Mutating a minibinder against a Flavobacteriales IPExxxVDY family protein

The starting design was an 85-residue helical minibinder that lay against its target, an IPExxxVDY family protein from a Flavobacteriales bacterium, mainly through its second, third and fourth helices. All structures and binding outcomes here were computer predictions rather than measurements.

Target sequence, possibly one domain of the protein: MSKLVLELEYDFDFFLLGVSSHVANYRLAWGMNQQFELDLERVDDIDLSFGPQKKGKFSLYRFDDEESYTTFHLIANRCNFGYFIPELKQIDYFIQYWGPMSNKEMDNFKNELRKIPSVLTAIAINPKELKSRNNLLF

Starting binder: GEEEIEALVAELQALYREMSAYDLYELGRRLKKELAALPDDGSAPEEKIRSLRAQIRAIKEILEEAARRGGTIFERIRRRRRRRQ

Modelled complex:
């Protein structure tokens, strides 16, 4: 019984990249849409509590490709009250990717992200190693 | 037995293929949390455990089949760019 529960790792079957960029969320979303032919659109913010009457709101953009069963999220790491993933304060945005992707495609995705003029750095992150990883299951 | 589980999975897949990709990932995550939250002392109903496992399996098989059949969004982008050149 209990071992079967531990073998279900479905929660973190996504790829995660961290992006450092000085531009606003909508400009980065636009840059990604141009670079990768996506249609990222703003959706409802992710809410996290930082205490009584301190609801942090983190911007979220989504593109959902039904043909490949793929979802892109662009997530801001900062709000007025703190960070979405506080152990990675140097990261301005996360890209969360639900869907199939080979290692070669991941490497190419990182390299193409770096070609966007507003992107300073782009790194792959193992979400399972993050203390705050459950915030990524919104 | 196994034939009954396969039939249930197939029936669930017919329903789940109508869902968006994101909603399917979210449903899978919720079902997995529900399964993990059941008591492991033998008091949880066996039928509920079986139903949750069948639902999770149905989702997993849809996603795996799509990955095998259609390739990735990156492959489609690459094909479009070649046609424009």
């Amino acid at each position: 019984m209990s071992k079967l529960v531990l073998e279900l790792e479905y929660d973190f079957d996504f790829f995660l990249l961290g992006v450092s960029s000085h531009v606003a969320n909508y400009r980065l979303a636009w840059g990604m849409n141009q670079q990768f032919e996506l249609d990222l659109e703003r959706v409802d913010d992710i809410d996290l509590s930082f205490g009584p009457q301190k609801k942090g709101k983190f911007s979220l953009y989504r593109f959902d490709d039904e043909e490949s069963y793929t979802t892109f999220h662009l997530i801001a790491n900062r709000c007025n009250f703190g960070y979405f993933i506080p152990e990675l304060k140097q990261i301005d945005y996360f890209i969360q990717y639900w869907g199939p992707m080979s290692n070669k495609e991941m490497d190419n995705f990182k390299n193409e992200l770096r070609k966007i003029p507003s992107v300073l750095t782009a790194i792959a992150i193992n979400p399972k190693e993050l203390k705050s990883r459950n915030n990524l299951l919104f | 037995g196994e034939e009954e589980i396969e039939a249930l999975v197939a029936e669930l897949q017919a329903l789940y293929r109508e869902m968006s990709a994101y909603d399917l990932y979210e449903l899978g995550r919720r079902l997995k949390k529900e399964l993990a939250a059941l008591p492991d002392d033998g008091s949880a109903p066996e039928e509920k455990i079986r139903s949750l496992r069948a639902q999770i399996r149905a989702i997993k098989e849809i996603l795996e089949e799509a990955a095998r059949r259609g390739g990735t969004i990156f492959e489609r982008i690459r094909r479009r760019r070649r046609r424009r050149q």

Helix 2 ran along the target's strands, with binder Tyr22 against target Arg62, Thr71 and His73. Residues from helices 2 and 3 surrounded target Tyr69. Helix 4 set Phe74 against target Phe72, Tyr97, Met101 and Phe109, while its arginines paired with target Asp65, Glu67 and Glu37. Each trial made one mutation in the parent, meaning the best design up to that point.

With serine in place of Ala21, in helix 2, predicted binding improved. Alanine had touched target Tyr69 and made a backbone hydrogen bond to Glu66. Serine kept both, packed against target Asp64, and added hydrogen bonds to Thr71 and the backbone of Thr70. A small hydroxyl probably suited this polar spot, and the mutation was carried forward.

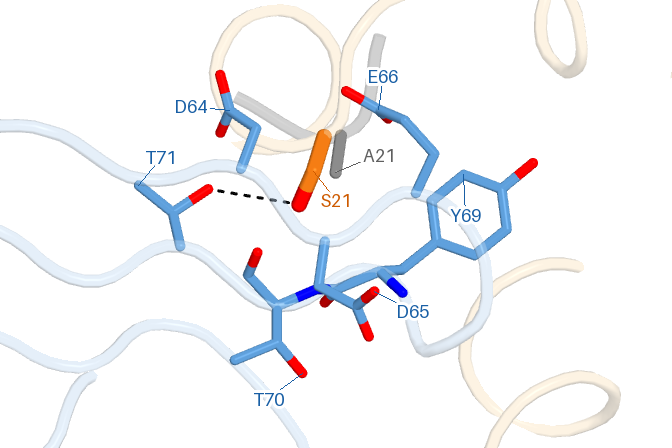
Serine in place of Ala21 near target Asp64, Glu66, Tyr69, Thr70 and Thr71, with the old side chain gray, the new one orange and target residues blue. These views use one predicted model apiece and draw its polar contacts as dashes; some don't hold up in repeat predictions, and the text doesn't count them.

The model suggested that leucine in place of Tyr25, also in helix 2, greatly hindered recognition of the target. Tyrosine had rested on target Trp98 and hydrogen bonded to the backbone at Tyr69 and Gly99. Leucine, which lacks a hydroxyl, lay against target Asp64 and Tyr69 instead. The pose shifted, binder Ser21 lost its new hydrogen bonds, and binder Arg29 came close to the like charge of target Arg62.

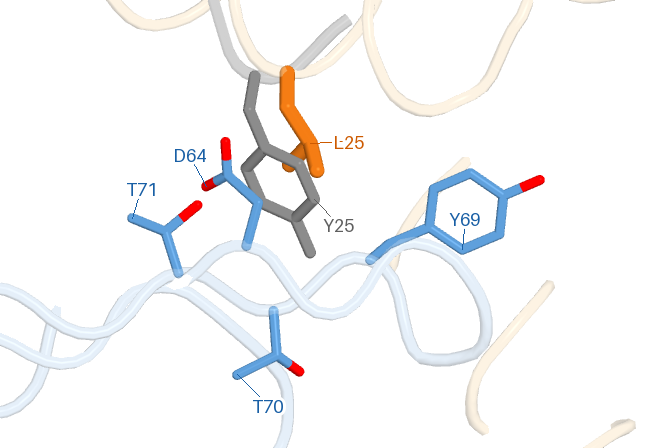
Leucine in place of Tyr25 near target Asp64, Tyr69, Thr70 and Thr71, with the old binder laid onto the new pose.

The sequence containing aspartate in place of Ile62 was predicted to bind far more loosely. This helix 3 isoleucine had packed on target Tyr69, whereas aspartate found no lasting contact, and binder Tyr22 and Tyr25 lost hydrogen bonds to the target. A short, charged side chain was likely a poor substitute for hydrocarbon against the ring.

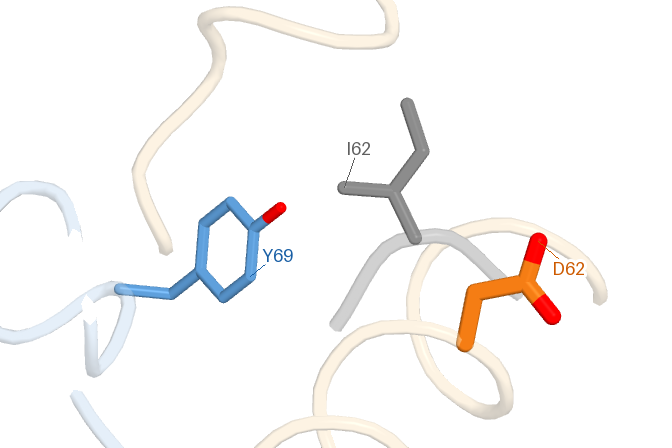
Aspartate in place of Ile62, beside target Tyr69.

For the variant with methionine in place of Ser21, computed affinity fell relative to the parent. Methionine touched target Tyr69 and Trp98 but kept none of serine's hydrogen bonds. The binder moved, and its Tyr22 lost backbone hydrogen bonds to target Asp64 and Thr71. The long side chain apparently did not fit where alanine and serine had.

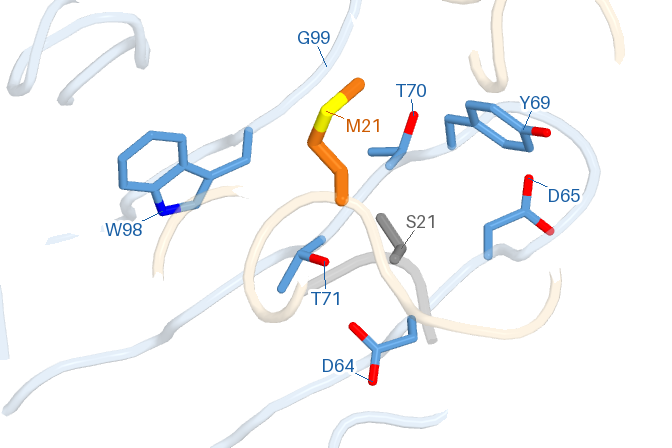
Methionine in place of Ser21, near target Asp64, Tyr69, Thr71 and Trp98.

As for arginine in place of Met19, predicted binding was essentially unaffected. Both side chains only grazed target Glu66 from this binder loop, so the positive charge gained no salt bridge. The parent kept methionine.

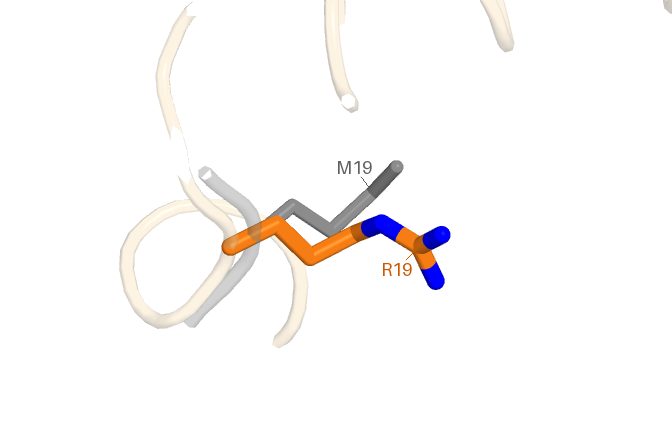
Arginine in place of Met19, with no target residue near enough to draw.

Modelling indicated that aspartate in place of Tyr22 severely hindered recognition. In the parent, this helix 2 ring had packed against target Arg62, Thr71, His73 and Trp98, and the residue had also hydrogen bonded to Asp64, Thr71 and Phe138. The variant could not be placed reliably, so its contacts were unknown, but losing so broad a packing surface was a plausible cause.

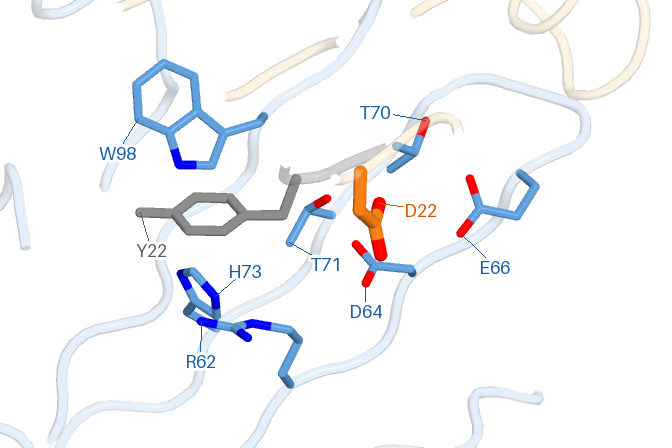
Aspartate in place of Tyr22, laid onto the earlier design's pose near target Arg62, Thr71, His73 and Trp98.

The sequence with tryptophan in place of Tyr22 was expected to bind more tightly. Tryptophan retained tyrosine's packing partners and its backbone hydrogen bonds to target Asp64 and Thr71. It gave up the hydrogen bond to the backbone of target Phe138 and packed on that residue instead. Together with the aspartate result, this suggested that the site rewarded aromatic surface. This variant became the parent.

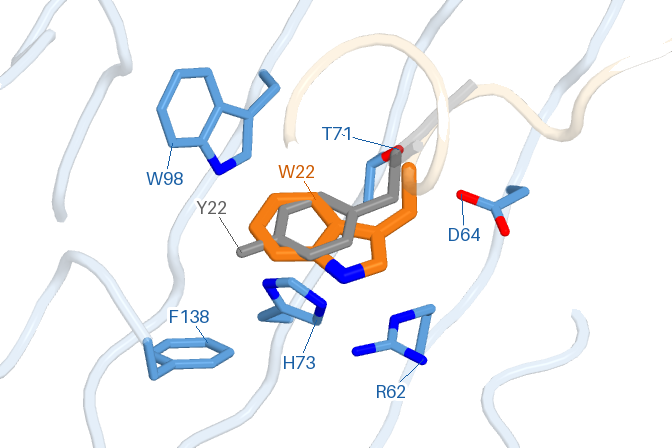
Tryptophan in place of Tyr22, among target Arg62, Thr71, His73, Trp98 and Phe138.

For proline in place of Ala66, modelled affinity fell steeply. Alanine had touched target Tyr69 from helix 3, but proline held no consistent contact. The pose changed, and binder Ser21 lost its contacts with target Asp64 and Glu66 while gaining others. Proline cannot donate a backbone hydrogen bond and may have distorted the helix.

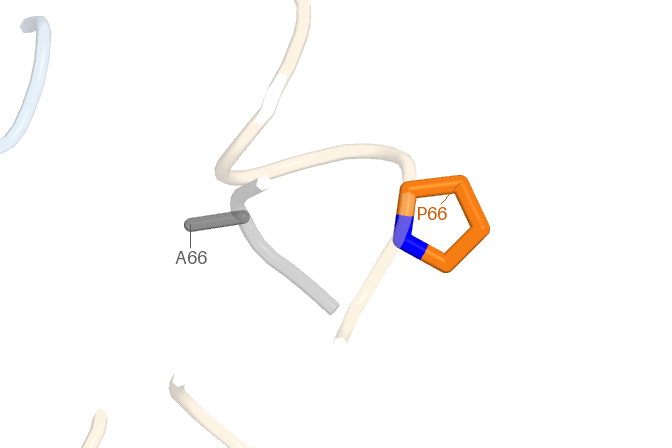
Proline in place of Ala66, with the old binder laid onto the new pose and no target residue near enough to draw.

With tryptophan in place of Leu63, also in helix 3, predicted binding suffered badly. Both residues packed on target Tyr69. Elsewhere, binder Ser21 gained a hydrogen bond to that tyrosine's backbone, and binder Arg29 lost touch with target Asp11. Crowding by the larger ring was possible, but the contacts did not explain so large a drop.

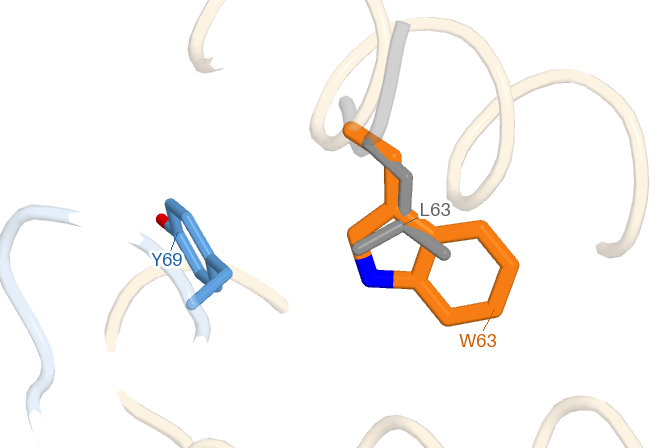
Tryptophan in place of Leu63, beside target Tyr69.

The model suggested that glutamate in place of Thr72 hindered recognition. From the loop before helix 4, threonine had packed on target Pro100 and Glu105 and hydrogen bonded to the latter. Glutamate lost that bond and the proline contact, and set its negative charge beside Glu105, probably repelling it. Binder Arg81 also lost its salt bridge to target Glu37.

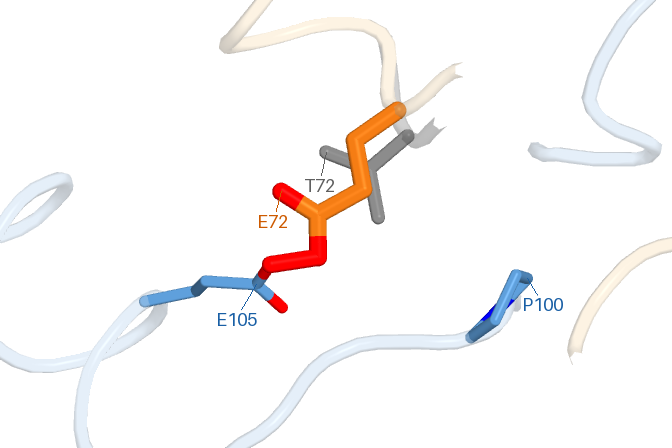
Glutamate in place of Thr72, near target Pro100 and Glu105.

The sequence containing isoleucine in place of Tyr25 was computed to bind much more weakly. Isoleucine still touched target Trp98 but lost the hydrogen bond to the Tyr69 backbone, and binder Trp22 lost its backbone bond to target Thr71. With leucine also faring poorly, the position seemed to need tyrosine's ring, its hydroxyl or both.

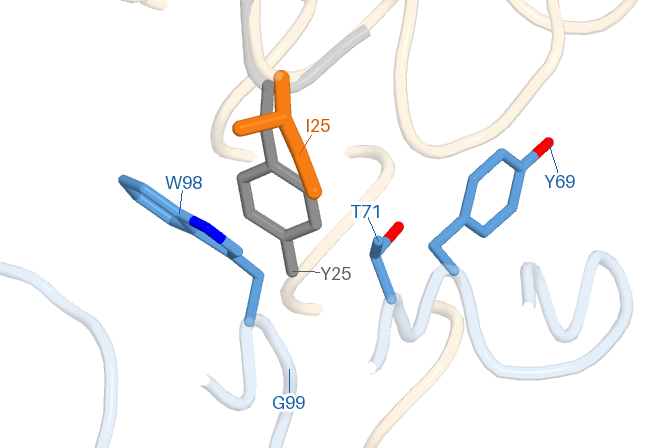
Isoleucine in place of Tyr25, near target Tyr69, Thr71, Trp98 and Gly99.

For the variant with threonine in place of Ser21, predicted affinity rose. Threonine kept the packing on target Asp64 and Tyr69 and the backbone bond to Glu66, and now also packed on Thr70. A further hydrogen bond to Glu66 replaced serine's bonds to Thr70 and Thr71, while binder Trp22 lost its backbone bond to target Thr71. The extra methyl group perhaps filled the space without methionine's bulk. Threonine was carried forward.

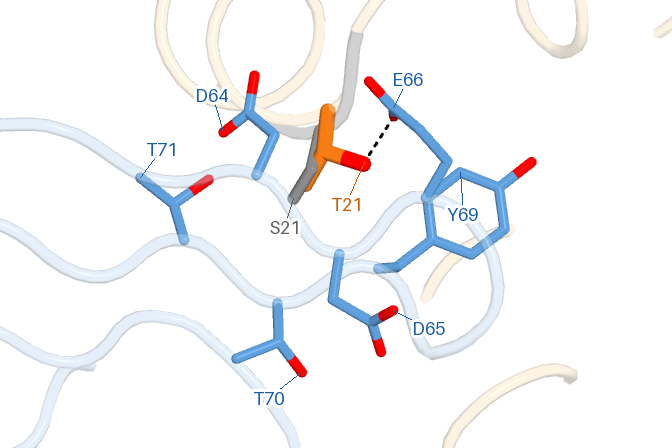
Threonine in place of Ser21, near target Asp64, Glu66, Tyr69 and Thr70.

As for asparagine in place of Arg76, in helix 4, modelled binding hardly changed. Arginine had formed salt bridges with target Asp65 and Glu67, whereas asparagine merely brushed Asp65 and Ser68, and nearby packing rearranged. Those bridges may have contributed little, as is common where water competes for the charges. The parent kept arginine.

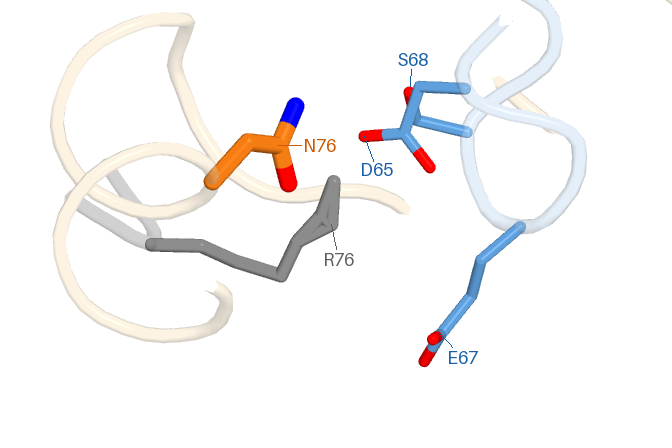
Asparagine in place of Arg76, near target Asp65, Glu67 and Ser68.

Modelling indicated that glutamate in place of Met19 strongly hindered recognition. Like methionine, it only skimmed target Glu66, so the contacts offered no explanation. Since arginine had been tolerated here, longer-range repulsion from this acidic stretch of the target was one possibility.

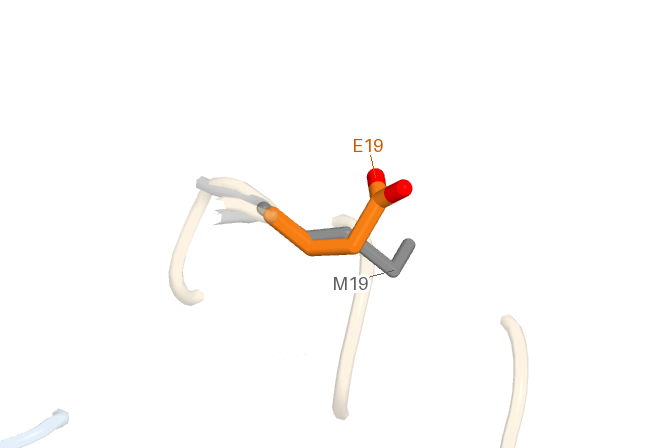
Glutamate in place of Met19, with no target residue near enough to draw.

The sequence containing alanine in place of Ser20 was predicted to bind about as tightly as the parent. Either loop residue made only glancing contact with target Asp64 and Glu66, so this hydroxyl appeared dispensable. The mutation was not kept.

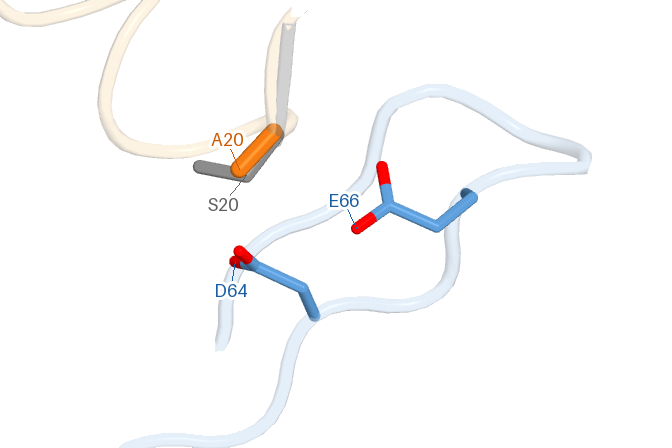
Alanine in place of Ser20, near target Asp64 and Glu66.

For aspartate in place of Gly71, computed affinity stayed roughly level. Both residues sat in the loop before helix 4 and scarcely reached target Ser68, which probably left room for the added charge. The parent kept glycine.

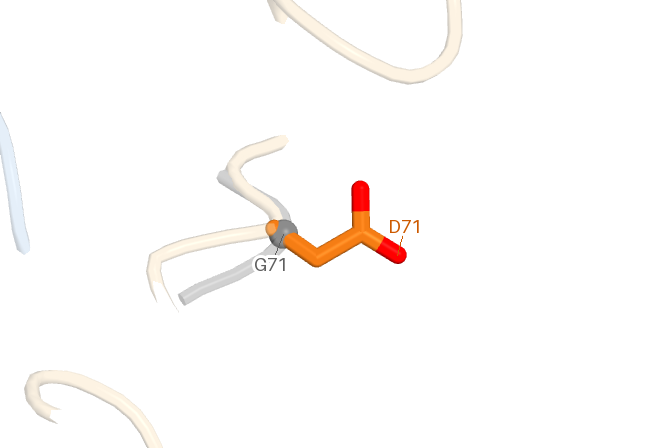
Aspartate in place of Gly71, with no target residue near enough to draw.

The best design overall carried threonine in place of Ala21 and tryptophan in place of Tyr22. Its predicted binding was far better than the starting design's, and its interface was modelled with confidence.

Final binder: GEEEIEALVAELQALYREMSTWDLYELGRRLKKELAALPDDGSAPEEKIRSLRAQIRAIKEILEEAARRGGTIFERIRRRRRRRQ

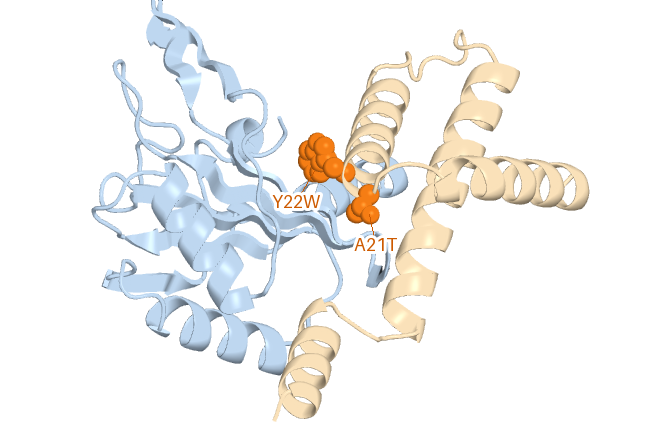
The whole final complex, with the target pale blue, the binder pale orange and the side chains that differ from the start as orange spheres.

Against this target, the predictions favored a small hydroxyl side chain at binder position 21, best as threonine, beside target Asp64, Glu66 and Thr70. They favored a large aromatic at 22, best as tryptophan, against target Arg62, Thr71, His73 and Trp98, and tyrosine at 25 to reach the target's backbone. Target Tyr69 was best served by keeping the binder's nonpolar Ile62, Leu63 and Ala66, and target Glu105 by the neutral hydrogen bond from binder Thr72. Binder Phe74 and the arginines facing target Glu37 remained in the interface but were never varied, while positions 20, 71 and 76 tolerated the changes tried without gain. The predictions argued against acidic residues at binder positions 19, 22, 62 and 72, long or bulky replacements at 21 and 63, aliphatic ones at 25, and proline at 66.